Designing a minibinder against a putative phage tail component

The target is a putative tail component of the bacteriophage HK97-gp10 type, from Lactobacillales. Its site spans several helices and an exposed strand, and mixes hydrophobic and charged side chains. The binder is a 74-residue miniprotein. Every structure and binding outcome described here is computed, not measured.

Target sequence: MAEDLIEQLNLFLSKVEGRLPTLEQKKAITKAGAKVYREILQKNTPKSLHHVQKHTVKSLKQATDSLTGNSSVFFSTKKGEKGHIARFLNDGYMSHGGKGKSTHTVKFIQGTHFVEQSYIEAQDDIFLSMQNKYFEEINDDR

Starting binder: SLSIFRKIIVLIRAAKKLKKREADDDDEDPAAVLARLVEEEEEALEEEEAENGGPFSLEEVGGEKVVRFNPLVV

Predicted structure:
């Protein structure tokens, strides 16, 4: 009957209404996904061949927006951070030989695209982590 | 699995739209209407994921790559 379907839909909606994540649950879910990606990206971030004050991987950050619960993973470009180096290593850059050298000493260094490769590598683990966290959060209503 | 998230979102959206449609005629088949709304919402969700990358996406902001993680959209 048509009324039975609508009643079943109302029952379904009332059952899942408490399963919609709150803001704090959204944060937990997105942090779980971000942590998985950050760990894989950290593993895949190139290390400098020379001694440096700060290695590029130390500029890798994870942040969560307190208003939306969205999280992000990125290399910081703030003062003292090496996000610009991460971009060069990822996308490629022009290398200059010595001072005053001819154009034959300028080379384009191919990017490794480790950010994108890490993203592809991590996809299944990210989804699993976010899904597991979602079910933990909605089942925590005892 | 991942498909459970999508099914829940689709069903919630379709059910809300079914309830908002004030049918004046008892001869309407709400099961057929619901089935069409489910297909429409599945297509809409696929378009959203294609544009936004689903629950997480690799984006470019000011030339810098960022991976963003969004919760369920309902």
């Amino acid at each position: 009957m048509a009324e039975d379907l609508i009643e079943q839909l109302n029952l379904f909606l009332s059952k899942v209404e408490g399963r919609l994540p709150t803001l704090e649950q959204k944060k937990a879910i997105t942090k779980a996904g971000a942590k998985v990606y950050r760990e894989i990206l950290q593993k895949n971030t190139p290390k400098s061949l020379h001694h440096v004050q700060k290695h590029t991987v130390k500029s890798l950050k994870q942040a969560t927006d307190s208003l939306t619960g969205n999280s992000s993973v990125f290399f910081s470009t703030k003062k003292g951070e090496k996000g610009h180096i991460a971009r060069f290593l990822n996308d490629g850059y022009m290398s200059h030989g010595g001072k005053g050298k001819s154009t034959h000493t300028v080379k384009f260094i191919q990017g490794t695209h480790f950010v994108e490769q890490s993203y592809i590598e991590a996809q299944d683990d990210i989804f699993l982590s976010m899904q597991n966290k979602y079910f933990e959060e909605i089942n925590d209503d005892r | 699995s991942l498909s459970i998230f999508r099914k829940i979102i689709v069903l919630i959206r379709a059910a809300k739209k079914l309830k908002k449609r004030e049918a004046d005629d008892d001869d309407e088949d709400p099961a057929a209407v619901l089935a069409r709304l489910v297909e429409e919402e599945e297509e809409a969700l696929e378009e959203e994921e294609a544009e936004n990358g689903g629950p997480f996406s690799l984006e470019e902001v000011g030339g810098e790559k960022v991976v963003r993680f969004n919760p369920l959209v309902v």

The starting binder lays its first helix along the target's N-terminal helix and pairs its second strand with the target's strand. Each round mutates the best design so far, called the template, and is judged against it.

The first round makes D26G, and predicted affinity is essentially unchanged. This binder loop position has no steady target contact as either aspartate or glycine. The starting design remains the template.

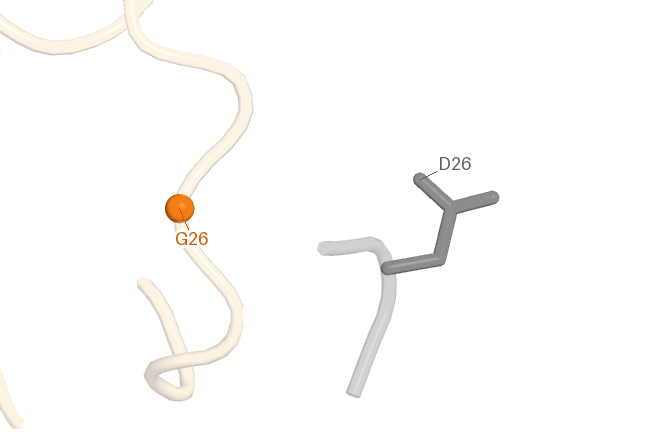
D26G, with no target residue near enough to draw; close-ups show old side chains in gray, new ones in orange and target residues in blue. Dashes in these pictures mark polar contacts in a single prediction; the text goes by what most predictions agree on, which may be fewer bonds.

V67S is expected to reduce affinity. In the binder's second strand, Val67 packs against target Tyr37 and Tyr119 and pairs its backbone with Val73. The variant cannot be placed reliably. Serine probably covers the tyrosines poorly and favors a strand less than valine does.

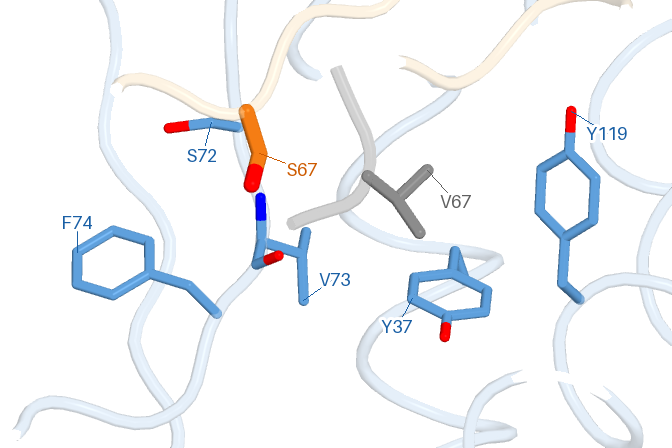
V67S overlaid on the template's pose, near target Tyr37, Val73 and Tyr119.

Together, F5Y, L18E, F69L and L72Q are predicted to diminish binding, and the pose becomes uncertain. In the template, binder Phe5 and Leu72 touch target Tyr134, Leu18 grazes Leu9, and Phe69 fills a pocket that includes Thr30, Gly33, Ala34, Tyr37 and Ile126. Leucine may underfill that pocket, but any of the mutations could be responsible.

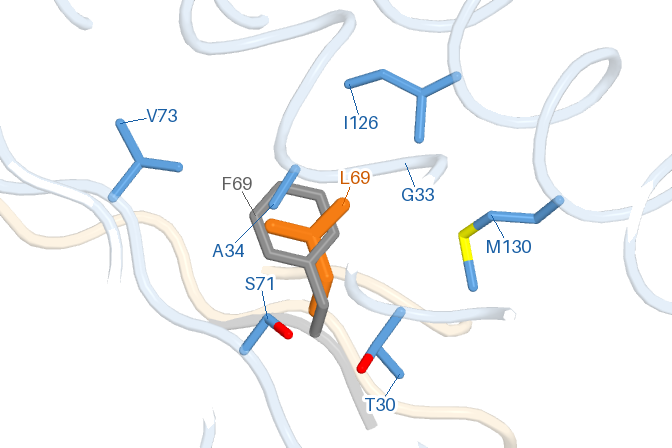
F69L among target Thr30, Gly33, Ala34, Val73 and Ile126.

With K16R and E47R, predicted affinity holds steady. Arg16, in the binder's first helix, gains a salt bridge to target Glu17, while position 47 stays out of contact. Some packing near the binder's C-terminus is lost, and the template is retained.

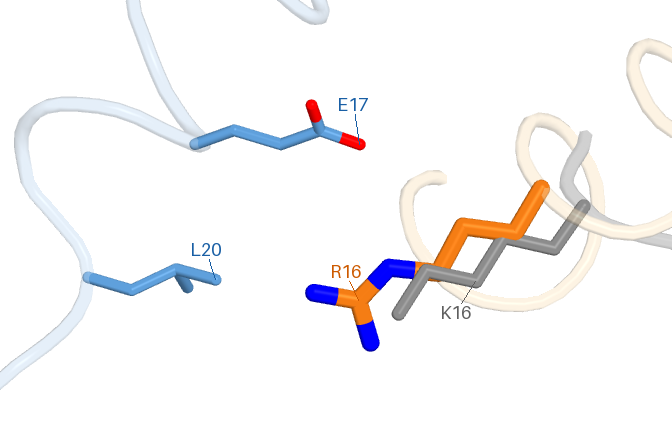
K16R beside target Glu17 and Leu20.

L2V, L34W, L58H and F69Y are expected to reduce affinity, and no dependable pose emerges. The replaced leucines contact target Phe127, the Leu5 and Leu9 pair, and Glu116 and Tyr119, respectively. Tyrosine at binder position 69 may bring a hydroxyl into a pocket ill suited to it, although its effect is not isolated.

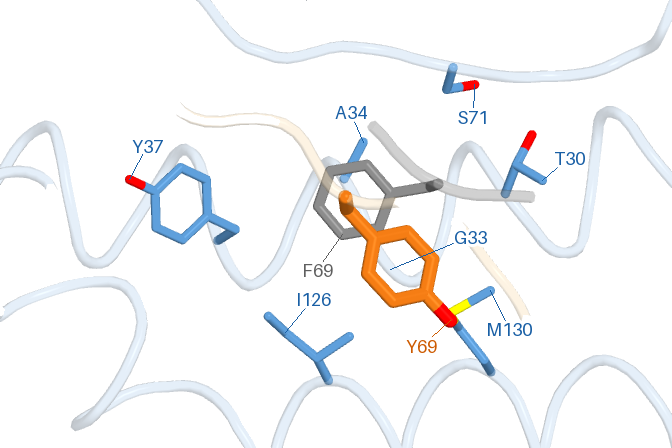
F69Y overlaid on the template's pose, near target Thr30, Ala34, Tyr37 and Ile126.

A15L with L45A leaves predicted affinity about level. In the binder's first helix, Ala15 touches target Leu13, and leucine reaches Phe12 as well. Position 45, in the second helix, makes no steady contact. Despite additional packing near the binder's N-terminus, neither mutation is kept.

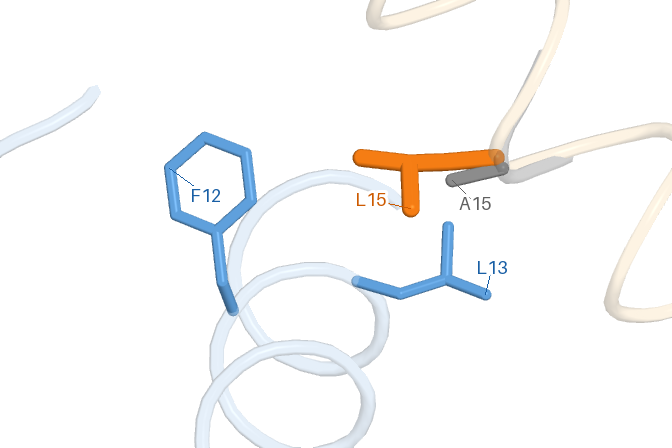
A15L against target Phe12 and Leu13.

L2F and K19E are likewise expected to have little effect. Phenylalanine at the start of the binder's first helix meets target Phe127 as leucine does. Further along, Lys19 hydrogen-bonds to target Asn10, whereas glutamate only brushes it, suggesting that this bond is dispensable here.

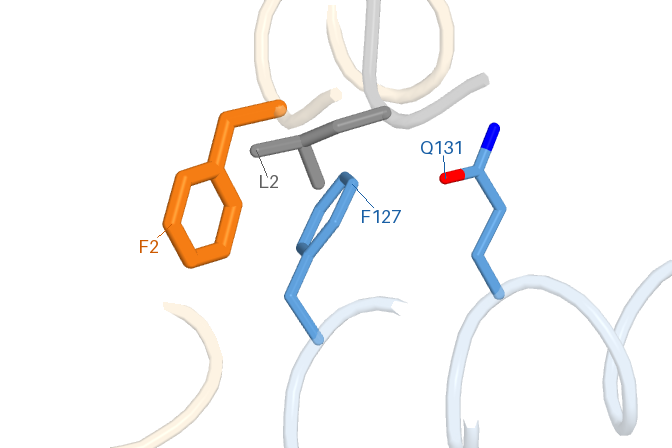
L2F near target Phe127 and Gln131.

F5H and P71L are predicted to boost binding. Binder Phe5 packs against target Gln131 and Tyr134; histidine keeps the Tyr134 packing, adds a hydrogen bond to it and reaches Pro21. In the binder's C-terminal loop, Pro71 touches target Lys26 and Thr30, while leucine contacts Pro21, Lys26 and Tyr134 and makes a backbone hydrogen bond to Lys26. The two residues appear to enclose Tyr134 together, and their contributions cannot be separated. This variant becomes the template.

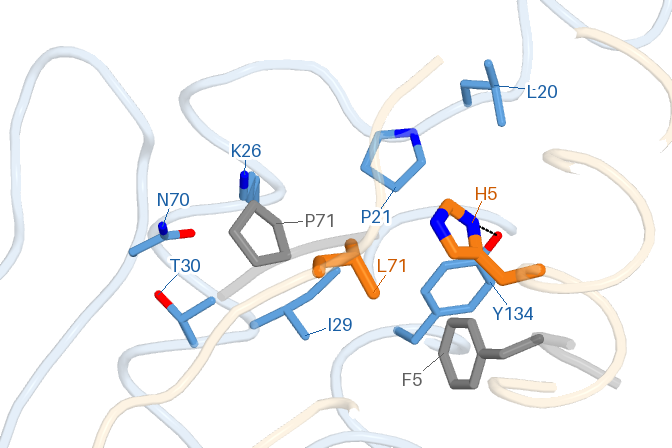
P71L and F5H around target Pro21, Lys26 and Tyr134.

Predicted affinity decreases sharply with L58V and R68V, which leave the pose unresolved. Leu58, in the binder's first strand, rests on target Glu116 and Tyr119, while Arg68 has only glancing contact with Ser71 and Ser72. The shorter reach of valine at 58 is a plausible cause, though Arg68 may also matter.

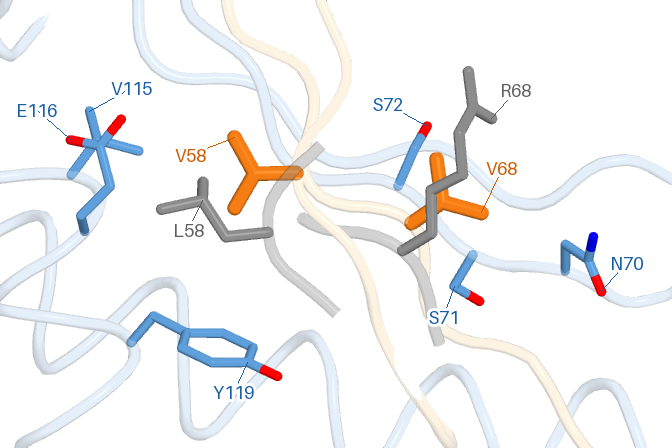
L58V and R68V near target Ser71, Ser72, Glu116 and Tyr119.

K65P is expected to reduce affinity. Lys65, in the binder's second strand, forms salt bridges with target Asp91 and Glu116 and packs against Val115. Proline keeps only the Val115 contact. The lost charge pairing probably matters, and proline, which lacks a backbone NH, may also disturb the strand.

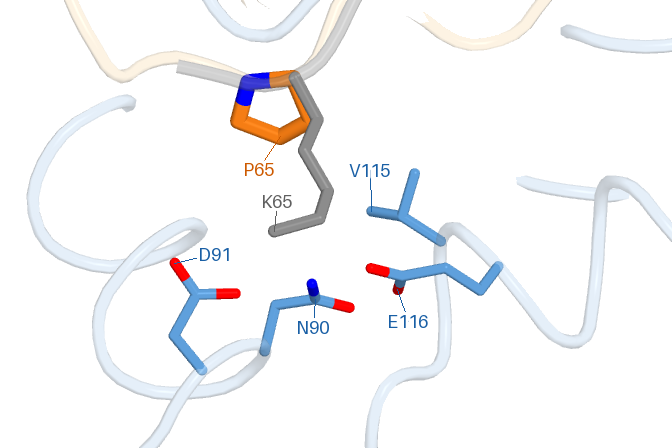
K65P near target Asp91, Val115 and Glu116.

A15L, now made alone, is predicted to boost binding greatly. Leucine again extends the contact from target Leu13 to Phe12, and binder Leu11, Lys16 and Leu18 gain packing against Val16, Leu13 and Leu9, respectively. The two helices seem to fit more closely. The earlier neutral result came with L45A and without His5 and Leu71, so the benefit apparently depends on context. The mutation enters the template.

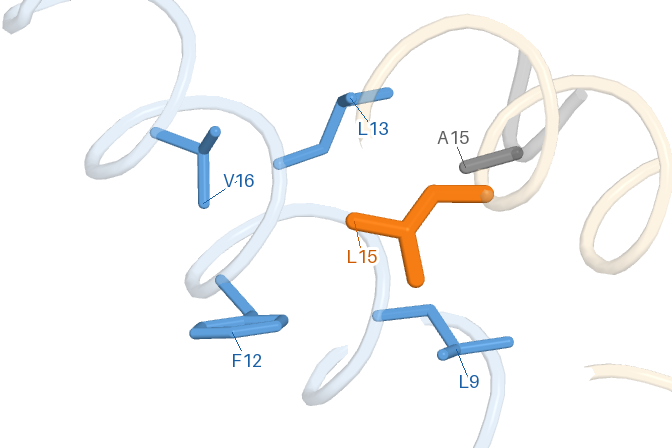
A15L facing target Leu9, Phe12, Leu13 and Val16.

With F56N, predicted affinity decreases steeply and the binder has no reliable placement. Phe56, in its first strand, lies against target Tyr119, Gln123, Ile126 and Phe127. A small polar amide is presumably a poor cover for this largely hydrophobic patch.

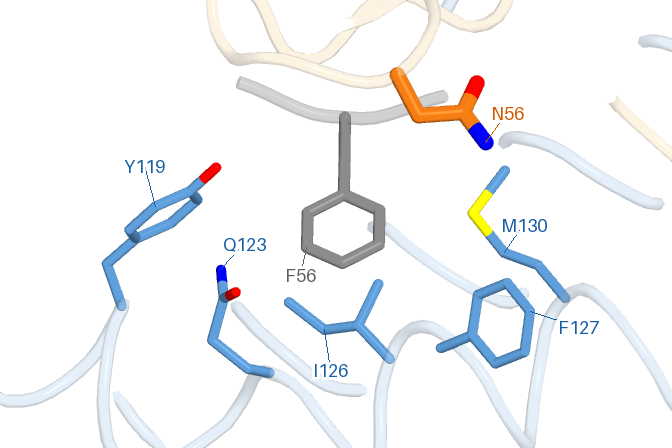
F56N overlaid on the template's pose, near target Tyr119, Gln123, Ile126 and Phe127.

G54K and S57G are expected to reduce affinity greatly. Binder position 54 stays out of contact, position 57 still only skims target Tyr119, and Ile12 loses its packing on target Leu13. These contacts hardly explain so large an effect. The loop may need a backbone conformation that favors glycine at 54.

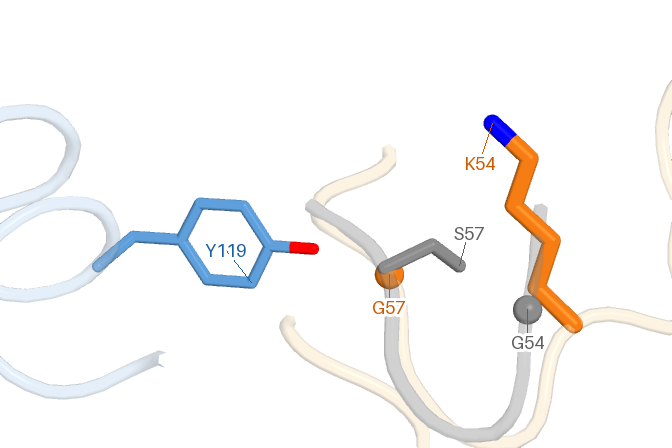
S57G and G54K with target Tyr119.

H5Y, I12W, L58W and V67Y are predicted to diminish binding severely, with no trustworthy pose. All enlarge interface residues: binder His5 meets target Tyr134, Ile12 lies against Leu13, Val16, Glu17 and Leu20, and Leu58 and Val67 share Tyr119. Crowding is a likely explanation, but no single mutation can be blamed.

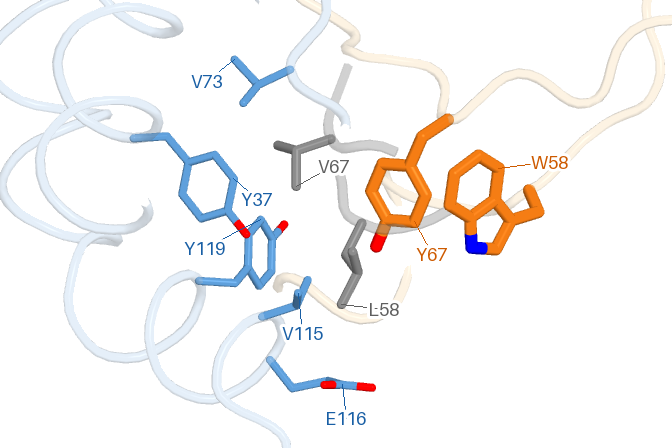
V67Y and L58W overlaid on the template's pose, near target Tyr37, Val73, Glu116 and Tyr119.

Predicted affinity increases with E22L, D26G, L37A and S57G. At the end of the binder's first helix, leucine takes over the contact of Glu22 with target Leu5, plausibly a better hydrophobic match. Positions 26 and 37 make no steady contact, and 57 still grazes target Tyr119. Binder Leu15 and Lys19 gain packing on target Leu9, while Phe56 loses its backbone hydrogen bond to Tyr119. The credit cannot be divided, but the tolerance of S57G here casts suspicion on G54K in the earlier pair. All four are carried forward.

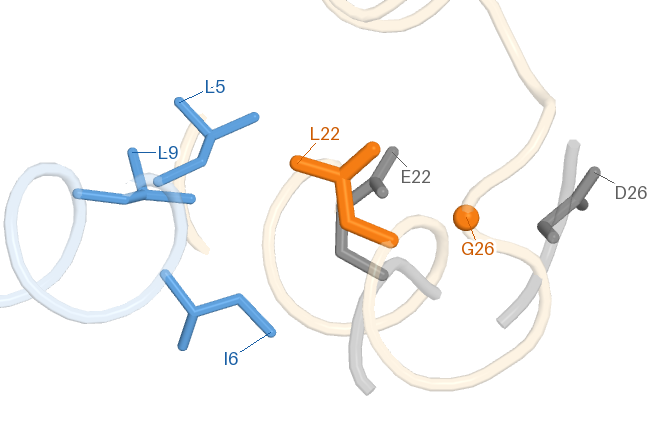
E22L and D26G near target Leu5, Ile6 and Leu9.

L2N, K19L, P55L and L71P are expected to reduce affinity substantially. Binder Leu2 packs against target Phe127, Met130, Gln131 and Tyr134, and asparagine holds none of these contacts. Proline at 71 gives up target Ile29 and Tyr134 while gaining Thr30, Gly69 and Asn70, and binder His5 loses its hydrogen bond. Leu19 trades the hydrogen bond to target Asn10 for packing, and Leu55 reaches Phe127 and Met130. The losses around Tyr134 probably outweigh these gains, and the template stands.

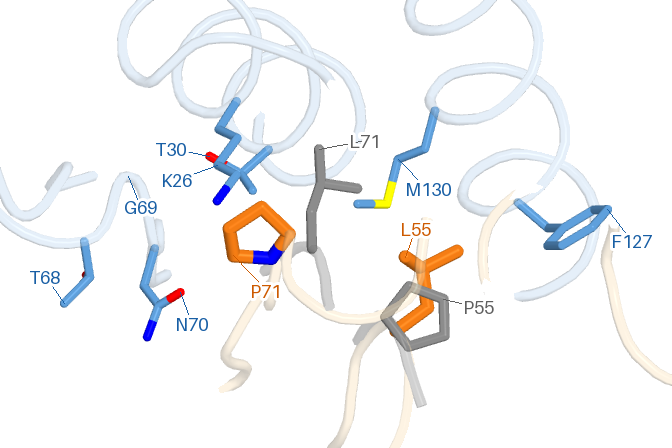
L71P and P55L near target Lys26, Thr30, Asn70, Phe127 and Met130.

The best design carries F5H, A15L, E22L, D26G, L37A, S57G and P71L. Its modelled interface is confident, and its predicted affinity is far above that of the starting binder.

Final binder: SLSIHRKIIVLIRALKKLKKRLADDGDEDPAAVLARAVEEEEEALEEEEAENGGPFGLEEVGGEKVVRFNLLVV

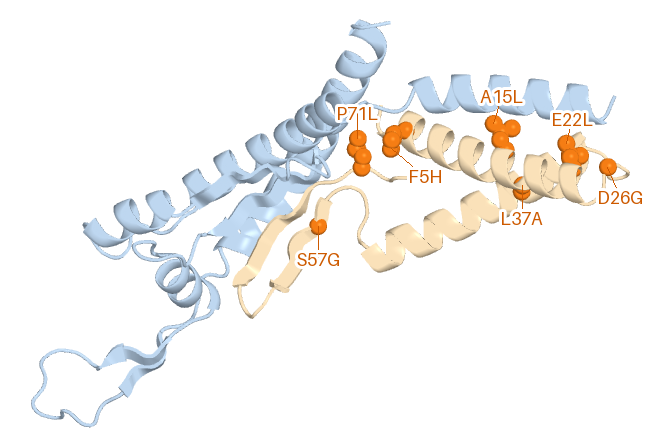
The final complex, with the target in pale blue, the binder in pale orange and side chains that differ from the start as orange spheres.

For this target, the predictions favor a binder helix with aliphatic side chains facing target Leu5, Leu9, Phe12, Leu13 and Val16, notably leucine at binder position 15, supported by Ile12 and Leu22. Around target Tyr134 they favor His5 and Leu71 together, with a hydrophobic residue at position 2. In the binder's strands, single mutations support an aromatic ring at 56 for the Tyr119 to Phe127 patch, valine at 67 against Tyr37 and Tyr119, and lysine at 65 for Asp91 and Glu116. Phe69, Leu58 and Gly54 also seem worth preserving, though that evidence comes only from combined mutations. The predictions disfavor small polar residues at the hydrophobic anchors, proline at 65, and several bulky aromatics added at once to surfaces that are already packed.